# Side-chain replacements in a minibinder against flavin mononucleotide hydrolase 1

Target, chloroplastic flavin mononucleotide hydrolase 1 from Mesangiospermae: MVRLLPSLPPYLASLPKPTAPAFSSSLRPPTMSSSTPVPAAEASRPRKLPVLLFDVMDTIVRDPFYHHIPSFFQMSMKELLESKHPTAWSEFEMGMINESELAKKFFNDGRSFDLEGLKDCMVRAYEYVDGVEDILRSLKKNNYEMHTFTNYPVWYQLIEEKLKLSEYLSWTFCSCQIGKRKPSCDFYLHAVNHLSIDPGNCIFIDDRMVNIEAALSVGMVGLHFKDAEVLKNDLFSVGVELAPLVLEGETEAQ

Starting minibinder, 66 residues: MSLEEQRRSILEDMKEEMREAGFSPEEIERLAAKFPDQLFDLGFALAKGFMSREEVMKEARELLAQ

The two are predicted to dock like this:
């Protein structure tokens, strides 16, 4: 019962198809509210805080890809998909090529484009997802250890320069530095091994269900991100406490 | 554009690609009703180039067969 791995590109071969995600995912998330955490037995023990692993794009930071990048190229999304090299972006996300190589490879026909203009467009577009920075600040005040767990190229440094995510969490797990990606189980196991932690003490937050299912398959707790209000409720439901920001700020002002 | 609007846009682009690949409106509606998160993930993978169009449509057919 081989799960398709040898016959697919490396990214596709790492997808968690053996879980029959259609059956598991559609039965569980629709039966519960989209904010209800996927059941993972015993998220953490009372003696220590769980570690939080955060997806970045469209969880903490708005992804410019779906609106700003097509607009930059003056293309529809369909036109952009048809014009793109099939693997250049995923290679860039994996750290296999640098940005100069990306610029030459990005379009199938080899056309050039204004790389610095694209980067400027992306930097102008990066912003926190509404309400999420306050959650990160509340978690930091309560001493939760937090790390990124993201598929993103070296341009994660542009996000850091603009938004200073490192005030709240560590850029520990980024696909371009590790050479592994979600939803491949080896990326999740890499994180567990690096942290030297029981996966049941990891809470993983991501806006894509396929990435959540992979976290569950290695024994992590998974929270399917929709918005900041849902995330607050889900964190509460798994025993994570958010510091009150107004009351904490008033106390510290003394 | 809200995250919800963006999700809808990705989903609508995926549905249009399915129509062009020969899926019937009934098949598309059934997939969207039964497997909304998996359909979104396929649309995302297609838009980012993580999966070829051929592989995405093969996966969509496999979901419909369930």
């Amino acid at each position: 019962m081989v799960r398709l791995l040898p016959s697919l590109p490396p990214y596709l071969a790492s997808l968690p198809k053996p879980t029959a995600p259609a059956f598991s995912s559609s039965l569980r998330p629709p039966t519960m509210s989209s904010s209800t955490p996927v059941p993972a037995a015993e998220a953490s023990r009372p003696r220590k805080l769980p570690v939080l692993l955060f997806d970045v794009m469209d969880t903490i930071v708005r992804d410019p890809f779906y609106h700003h990048i097509p607009s930059f190229f003056q293309m529809s999304m369909k036109e952009l998909l048809e014009s793109k090299h099939p693997t250049a972006w995923s290679e860039f996300e994996m750290g296999m090529i640098n940005e100069s190589e990306l610029a030459k490879k990005f379009f199938n026909d080899g056309r050039s484009f204004d790389l610095e203009g694209l980067k400027d467009c992306m930097v102008r577009a990066y912003e926190y997802v509404d309400g999420v920075e306050d959650i990160l600040r509340s978690l930091k005040k309560n001493n939760y250890e937090m790390h990124t767990f993201t598929n993103y190229p070296v341009w994660y440094q542009l996000i850091e320069e603009k938004l200073k995510l490192s005030e709240y969490l560590s850029w520990t797990f980024c696909s371009c530095q590790i050479g592994k990606r979600k939803p491949s189980c080896d990326f999740y196991l890499h994180a567990v091994n690096h942290l030297s932690i029981d996966p049941g003490n990891c809470i993983f937050i991501d806006d894509r269900m396929v990435n959540i299912e992979a976290a569950l398959s290695v024994g992590m707790v998974g929270l399917h991100f929709k918005d900041a209000e849902v995330l607050k409720n889900d964190l509460f439901s798994v025993g994570v406490e958010l510091a009150p920001l107004v009351l904490e700020g008033e106390t510290e002002a003394q | 554009m809200s995250l919800e609007e963006q999700r809808r846009s990705i989903l609508e682009d995926m549905k249009e690609e399915m129509r062009e690949a020969g899926f019937s409106p009934e098949e598309i509606e059934r997939l969207a009703a039964k497997f909304p998160d998996q359909l979104f993930d396929l649309g995302f993978a297609l838009a980012k180039g993580f999966m070829s169009r051929e592989e995405v449509m093969k996966e969509a057919r496999e979901l419909l067969a369930q």

The site combined exposed hydrophobic side chains, including Phe65 and Tyr66, with charged residues such as Asp58, Arg62, Lys78 and Arg208. The starting binder approached it mainly through helix 1, which reached from target Arg62 to Lys78, and helix 3, which lay against target Phe65, Tyr66 and the stretch from Arg208 to Val210. All structures and binding effects described here were computed, and none was measured.

Design 1. Leu3Tyr was a large predicted loss for binding relative to the starting sequence, which remained the current lead. Leu3, near the beginning of helix 1, had rested against target Asp58, Arg62 and Val129. With tyrosine there, the binder could not be placed reliably, so no new contacts could be assigned. The larger, more rigid ring may have been a poor fit for the space that leucine occupied.

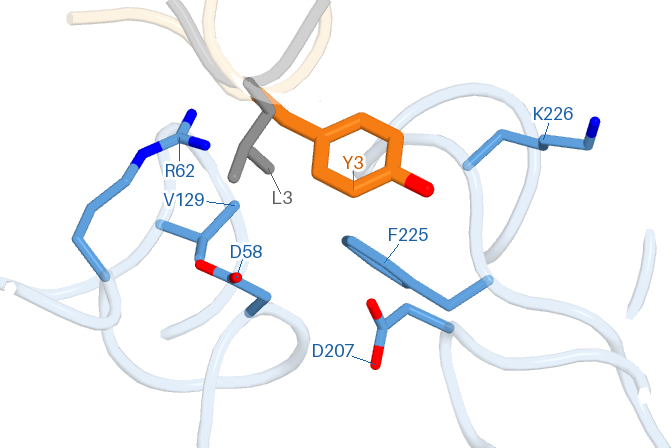
Leu3Tyr is shown with the old side chain in gray, the new one in orange, and target residues including Asp58, Arg62 and Val129 in blue. Dashes in these pictures mark polar contacts in a single prediction; the text follows the consensus of the predictions, so the two can differ.

Design 2. The computed binding call for Asp37Gln was a large loss, and the replacement was dropped. Asp37 in helix 3 had lain against target Met209, whereas the glutamine variant gave no dependable model of the complex. Glutamine is longer and uncharged, so either crowding or weaker attraction to nearby target Lys226 could have been responsible.

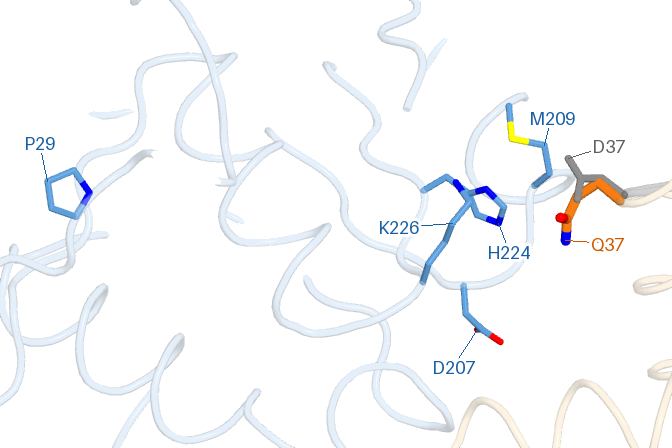
Asp37Gln is shown near target Asp207, Met209, His224 and Lys226.

Design 3. With Asp13Leu + Glu59Gln in place, the binder was predicted to outperform the current lead by a wide margin, and both replacements were carried forward. In helix 1, Asp13 had only grazed target Met77, while Leu13 settled against target Lys78 and Leu81. In helix 4, Glu59 had formed a salt bridge with target Lys17, but Gln59 had no consistent partner. The binder also shifted, bringing its Glu16 against target Lys78, its Ala47 against target Phe65, and its Glu17 near the like-charged target Glu82. Binder Leu3 and Phe44 lost contact with target Arg62 and Tyr66, respectively. Leucine plausibly suited the nonpolar surface of Leu81 and the Lys78 carbon chain, but this design could not separate the two replacements.

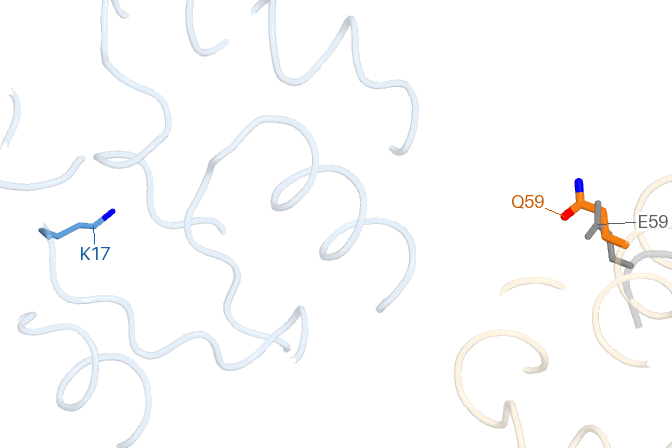
Glu59Gln is shown with target Lys17.

Design 4. When Phe50Lys was examined, predicted binding was diminished, and phenylalanine was retained. Phe50, in the loop after helix 3, had contacted target Ser90, Glu93 and Arg181. Lysine exchanged that packing for a salt bridge to Glu93, while binder Leu3 picked up contact with target Val129. An exposed ion pair may have been a poor substitute for nonpolar packing, particularly with the positive charge of Arg181 nearby.

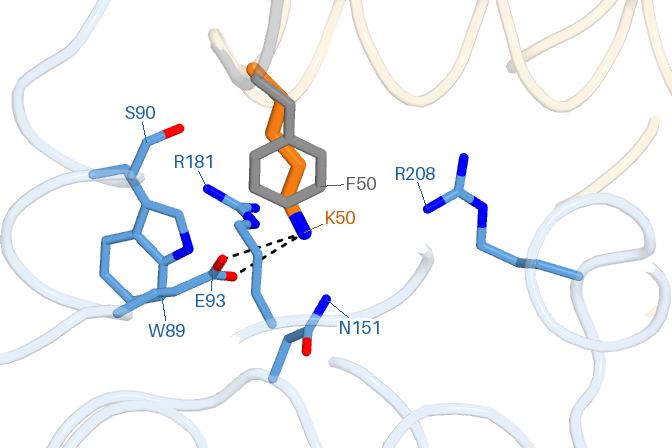
Phe50Lys is shown among target residues including Ser90, Glu93 and Arg181.

Design 5. Asp41Thr pushed modelled binding sharply downward and was not kept. From helix 3, Asp41 had formed a salt bridge with target Arg208, touched target Val210 and hydrogen-bonded to its backbone. No trustworthy arrangement emerged for the threonine variant. A carboxylate can pair with arginine and accept a backbone hydrogen bond at once, a double role that neutral, branched threonine probably could not fill.

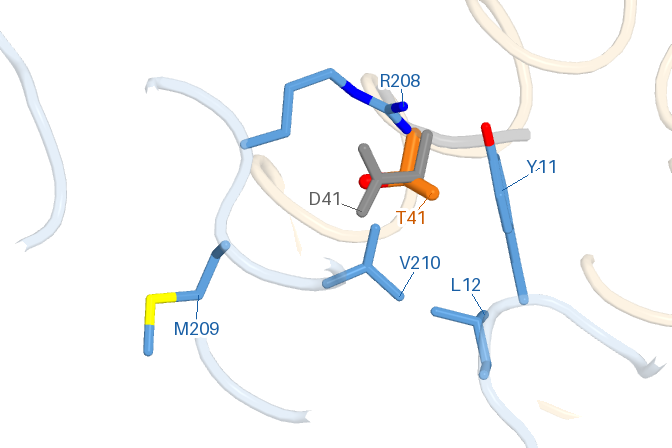
Asp41Thr is shown beside target Arg208, Met209 and Val210.

Design 6. Ala47Met was a predicted gain for binding, and this design became the current lead. Ala47 in helix 3 had touched target Phe65 and made a backbone hydrogen bond to target Lys84. Methionine kept both and also reached target Tyr66, Met77 and Leu81. Elsewhere, binder Leu3 gained contact with target Arg62 and Val129, and binder Ile10 with target Met77, while binder Phe50 drew away from target Ser90 and Glu93. The long, flexible side chain appeared to fill a hydrophobic hollow that alanine had left largely empty.

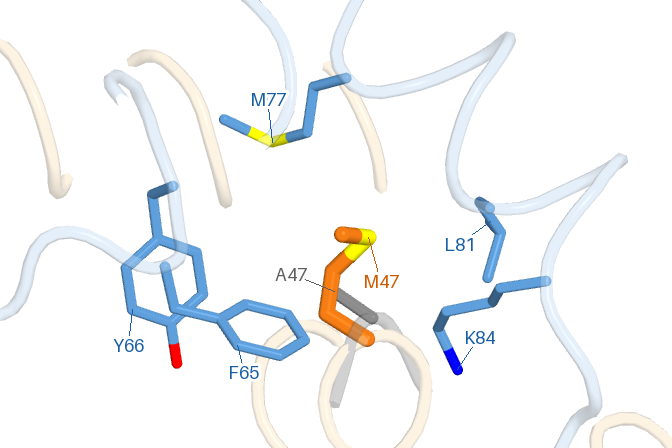
Ala47Met is shown with target Phe65, Tyr66, Met77, Leu81 and Lys84.

Design 7. The computed binding call for Ser9Glu was essentially no change, so serine stayed. Ser9 in helix 1 had made only glancing contact with target Met77, and glutamate formed a hydrogen bond to target His67. The new bond may have been worth little more than the interactions with water that it displaced.

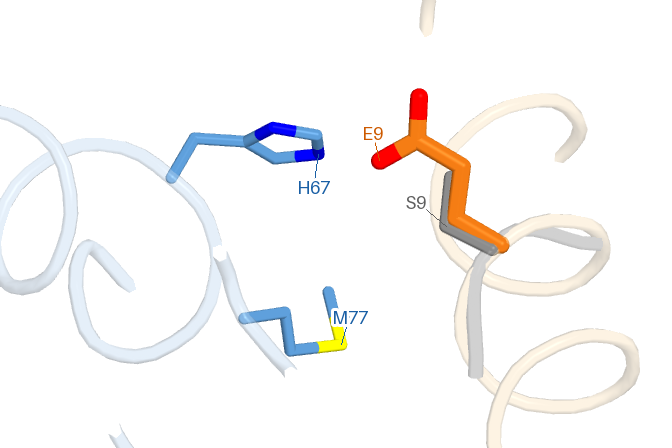
Ser9Glu is shown with target His67 and Met77.

Design 8. With Gln6Ala in place, the binder was predicted to underperform the current lead, which was retained. Gln6 in helix 1 had hydrogen-bonded to target Asp58 and leaned on target Tyr66. Alanine lost the bond and scarcely reached the ring, and binder Met47 traded its contact with Tyr66 for one with target Leu80. The position therefore seemed to benefit from glutamine's length, its polar tip or both.

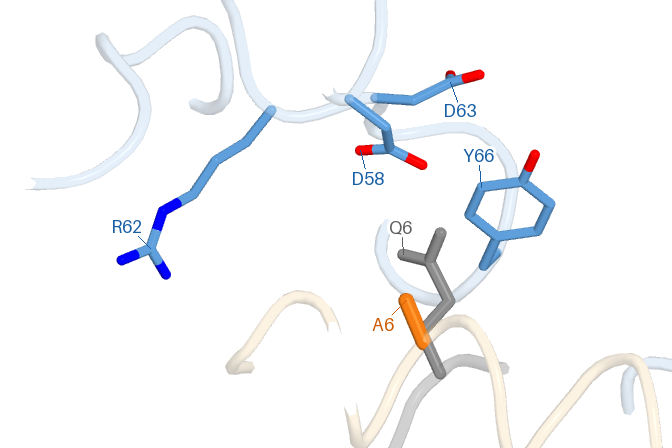
Gln6Ala is shown near target Asp58, Arg62, Asp63 and Tyr66.

Design 9. Leu3Phe + Asp41Lys was examined next, and predicted binding was greatly diminished, so neither replacement was adopted. In the current lead, Leu3 sat against target Asp58, Arg62 and Val129, and Asp41 engaged target Arg208 and Val210. The variant could not be positioned with confidence. Lysine would have put a positive charge beside Arg208, and phenylalanine would have added a ring where tyrosine had fared poorly. Either could have contributed, and their effects were not separable.

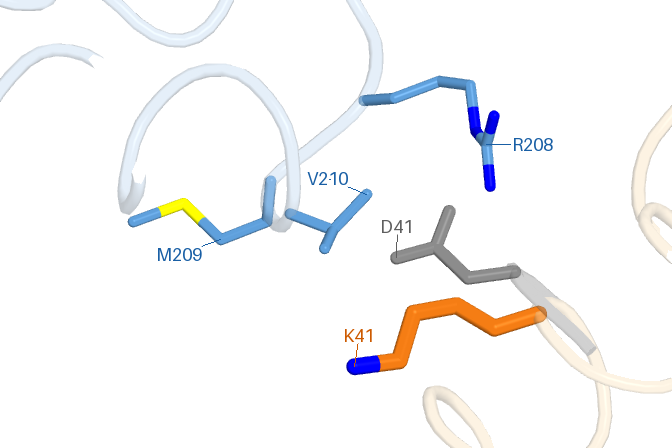
Asp41Lys is shown beside target Arg208, Met209 and Val210.

Design 10. Phe44Gln pushed modelled binding upward and was incorporated into the current lead. Phe44 in helix 3 had lain against target Tyr66 and Arg208. Glutamine preserved contact with both and added a hydrogen bond to each. Tyrosine and arginine carry polar groups as well as broad packing surfaces, so an amide probably complemented this pair more fully than a nonpolar ring had.

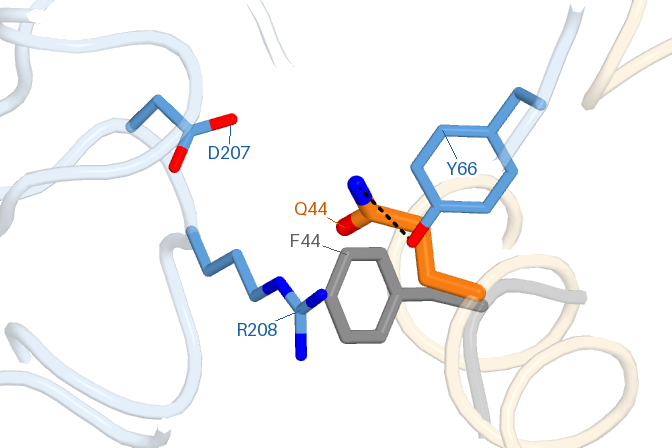
Phe44Gln is shown with target Tyr66, Asp207 and Arg208.

Design 11. Leu13Asp, a return to the starting residue, was a predicted loss for binding, and leucine was kept. Leu13 had spanned target Met77, Lys78 and Leu81, whereas aspartate touched only Met77. Other helix 1 contacts also disappeared: Gln6 with target Tyr66, Ile10 with target Met77, and the salt bridge from Glu17 to target Lys78. Because Gln59 was unchanged, this comparison isolated a benefit of Leu13, which likely helped seat the helix on a nonpolar patch. It did not establish that leucine accounted for the whole gain in design 3.

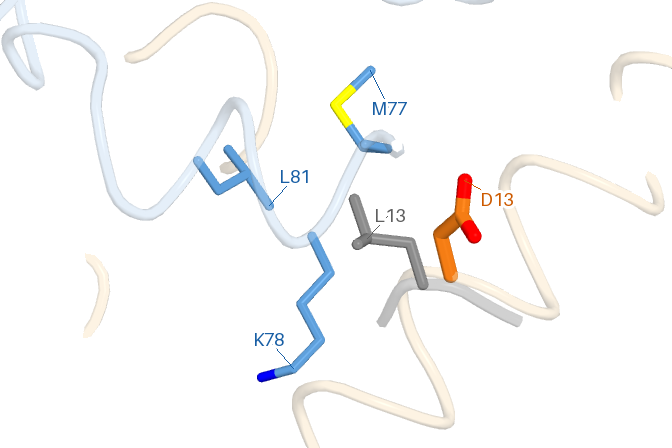
Leu13Asp is shown against target Met77, Lys78 and Leu81.

Design 12. For Met47Phe, the computed binding call was no appreciable change, and methionine remained. Phenylalanine kept the packing against target Phe65, Tyr66, Met77 and Leu81 and the backbone bond to target Lys84, and it also reached target Leu80. Binder Phe50 gained contact with target Arg208, but binder Ile10 left target Met77, and the backbone hydrogen bond between binder Lys48 and target Ser90 was lost. The hollow apparently accepted either large hydrophobic residue, with small gains and losses perhaps cancelling.

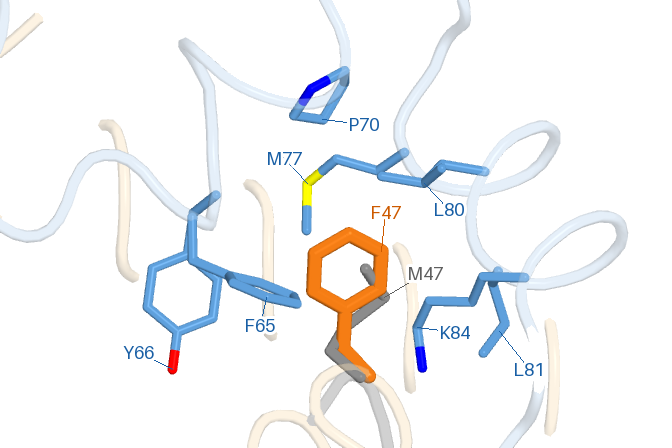
Met47Phe is shown among target residues including Phe65, Tyr66, Met77, Leu80 and Leu81.

Design 13. With Phe50Ile in place, the binder roughly matched the current lead in predicted binding, and the replacement was not carried forward. Both side chains rested on target Arg181, although the variant lacked the backbone bond from binder Lys48 to target Ser90. Taken with the lysine result on an earlier lead, this suggested that the loop position favored nonpolar bulk without requiring an aromatic ring.

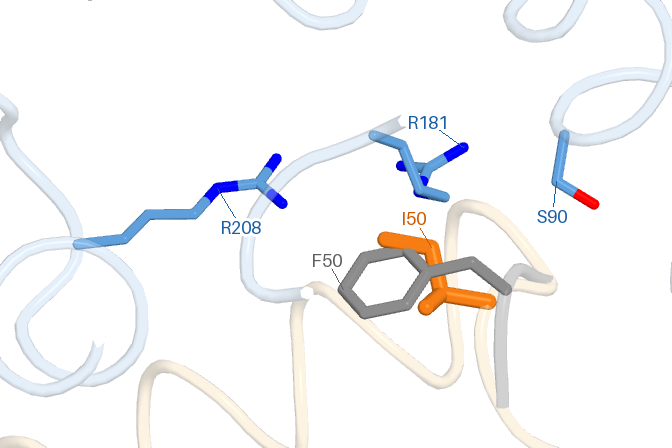
Phe50Ile is shown with target Ser90, Arg181 and Arg208.

Design 14. When Glu17Leu was examined, modelled binding was largely unaffected, and the current lead stood. Glu17 in helix 1 had paired with target Lys78 and touched target Leu81, but it also lay near the negative charge of target Glu82. Leucine kept only the Leu81 contact. Binder Glu16 and Arg53 formed salt bridges with target Lys78 and Glu82, respectively, while binder Leu13 lost touch with Leu81. Removing an attraction and a repulsion together, with a neighbor taking over the ion pair, may have left the balance even.

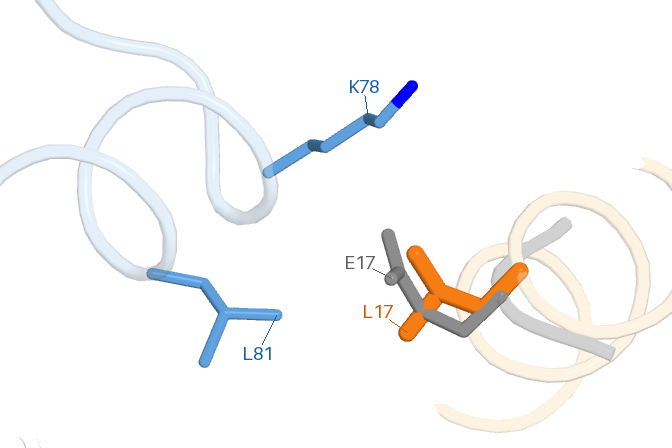
Glu17Leu is shown beside target Lys78 and Leu81.

Design 15. Met1Gln moved predicted binding in neither direction to any real extent and was set aside. At the binder's amino terminus, both residues made a backbone hydrogen bond to target Arg62 and lay against target His67. Binder Leu3 lost its contact with target Val129 without evident cost. The tolerance was consistent with a main-chain bond and a packing contact that side chains of similar length could supply equally.

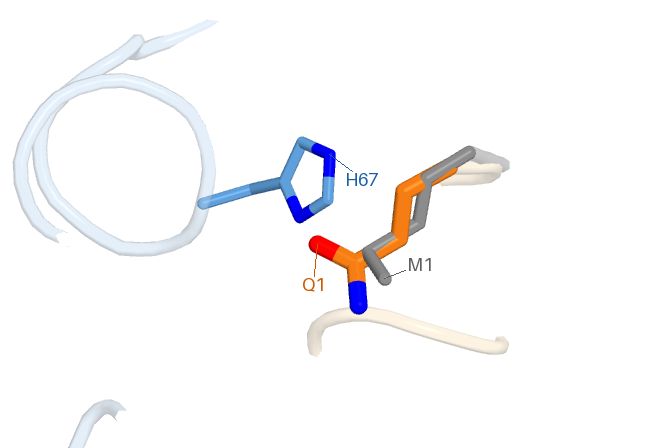
Met1Gln is shown with target His67.

Design 16. Glu16Lys was about binding-neutral in the prediction, and glutamate was retained. Glu16 in helix 1 had rested against target Lys78, which the new lysine hardly reached, and the backbone bond between binder Lys48 and target Ser90 again disappeared. Charge reversal was perhaps tolerated because Glu16 made no salt bridge to the target in the current lead and a flexible lysine could turn toward solvent.

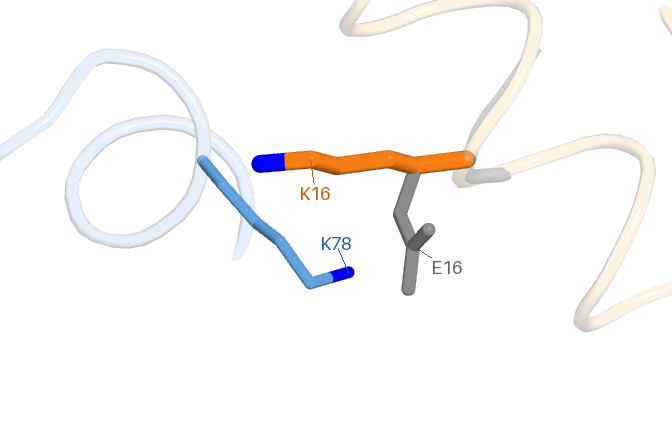
Glu16Lys is shown with target Lys78.

Design 17. The computed binding call for Lys48Met was a loss, leaving the current lead unchanged. Lys48, at the end of helix 3, had formed salt bridges with target Asp63 and Glu93, shared a backbone hydrogen bond with target Ser90, and run alongside target Phe65, Tyr66 and Trp89. Methionine preserved only the contacts with those three rings. The polar interactions thus appeared to outweigh any repulsion between the lysine and nearby target Arg208.

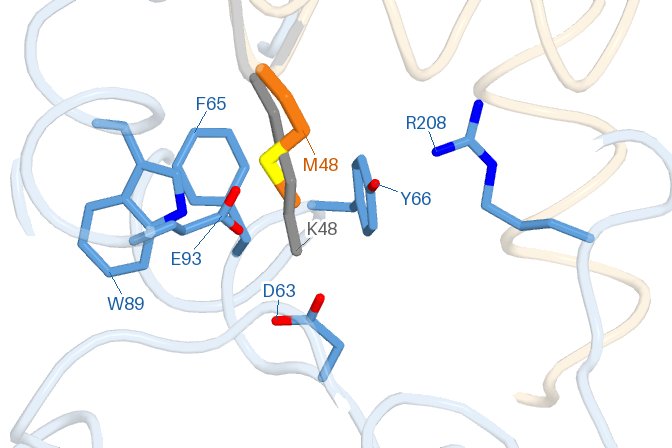
Lys48Met is shown with target Asp63, Phe65, Tyr66, Trp89, Glu93 and Arg208.

The highest-ranked variant was design 10, which carried Asp13Leu + Phe44Gln + Ala47Met + Glu59Gln. Its predicted binding was far better than that of the starting sequence, and its interface was modelled with confidence.

Final sequence: MSLEEQRRSILELMKEEMREAGFSPEEIERLAAKFPDQLFDLGQALMKGFMSREEVMKQARELLAQ

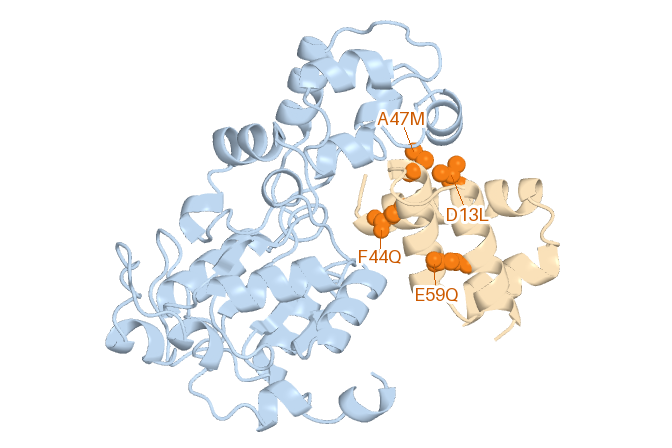
The whole final complex is shown with the target in pale blue, the binder in pale orange, and the side chains that differ from the start as orange spheres.

Overall, the predictions favored a binder that covered the target's nonpolar patch around Phe65, Met77 and Leu81, using leucine at binder position 13 and a large hydrophobic residue, methionine or phenylalanine, at 47. Beside that patch they favored side chains that combined packing with polar bonds: glutamine at 6 for target Asp58 and Tyr66, glutamine at 44 for target Tyr66 and Arg208, and lysine at 48 for target Asp63 and Glu93. They also favored keeping leucine at 3, a nonpolar residue at 50, and aspartate at 37 and 41, facing target Lys226 and the Arg208 to Val210 stretch. Binder positions 1, 9, 16 and 17 tolerated the one replacement tried at each, and Gln59 was never assessed alone. The changes most strongly disfavored were tyrosine at 3 and the tested replacements of either aspartate, followed by alanine at 6, aspartate at 13, methionine at 48 and lysine at 50.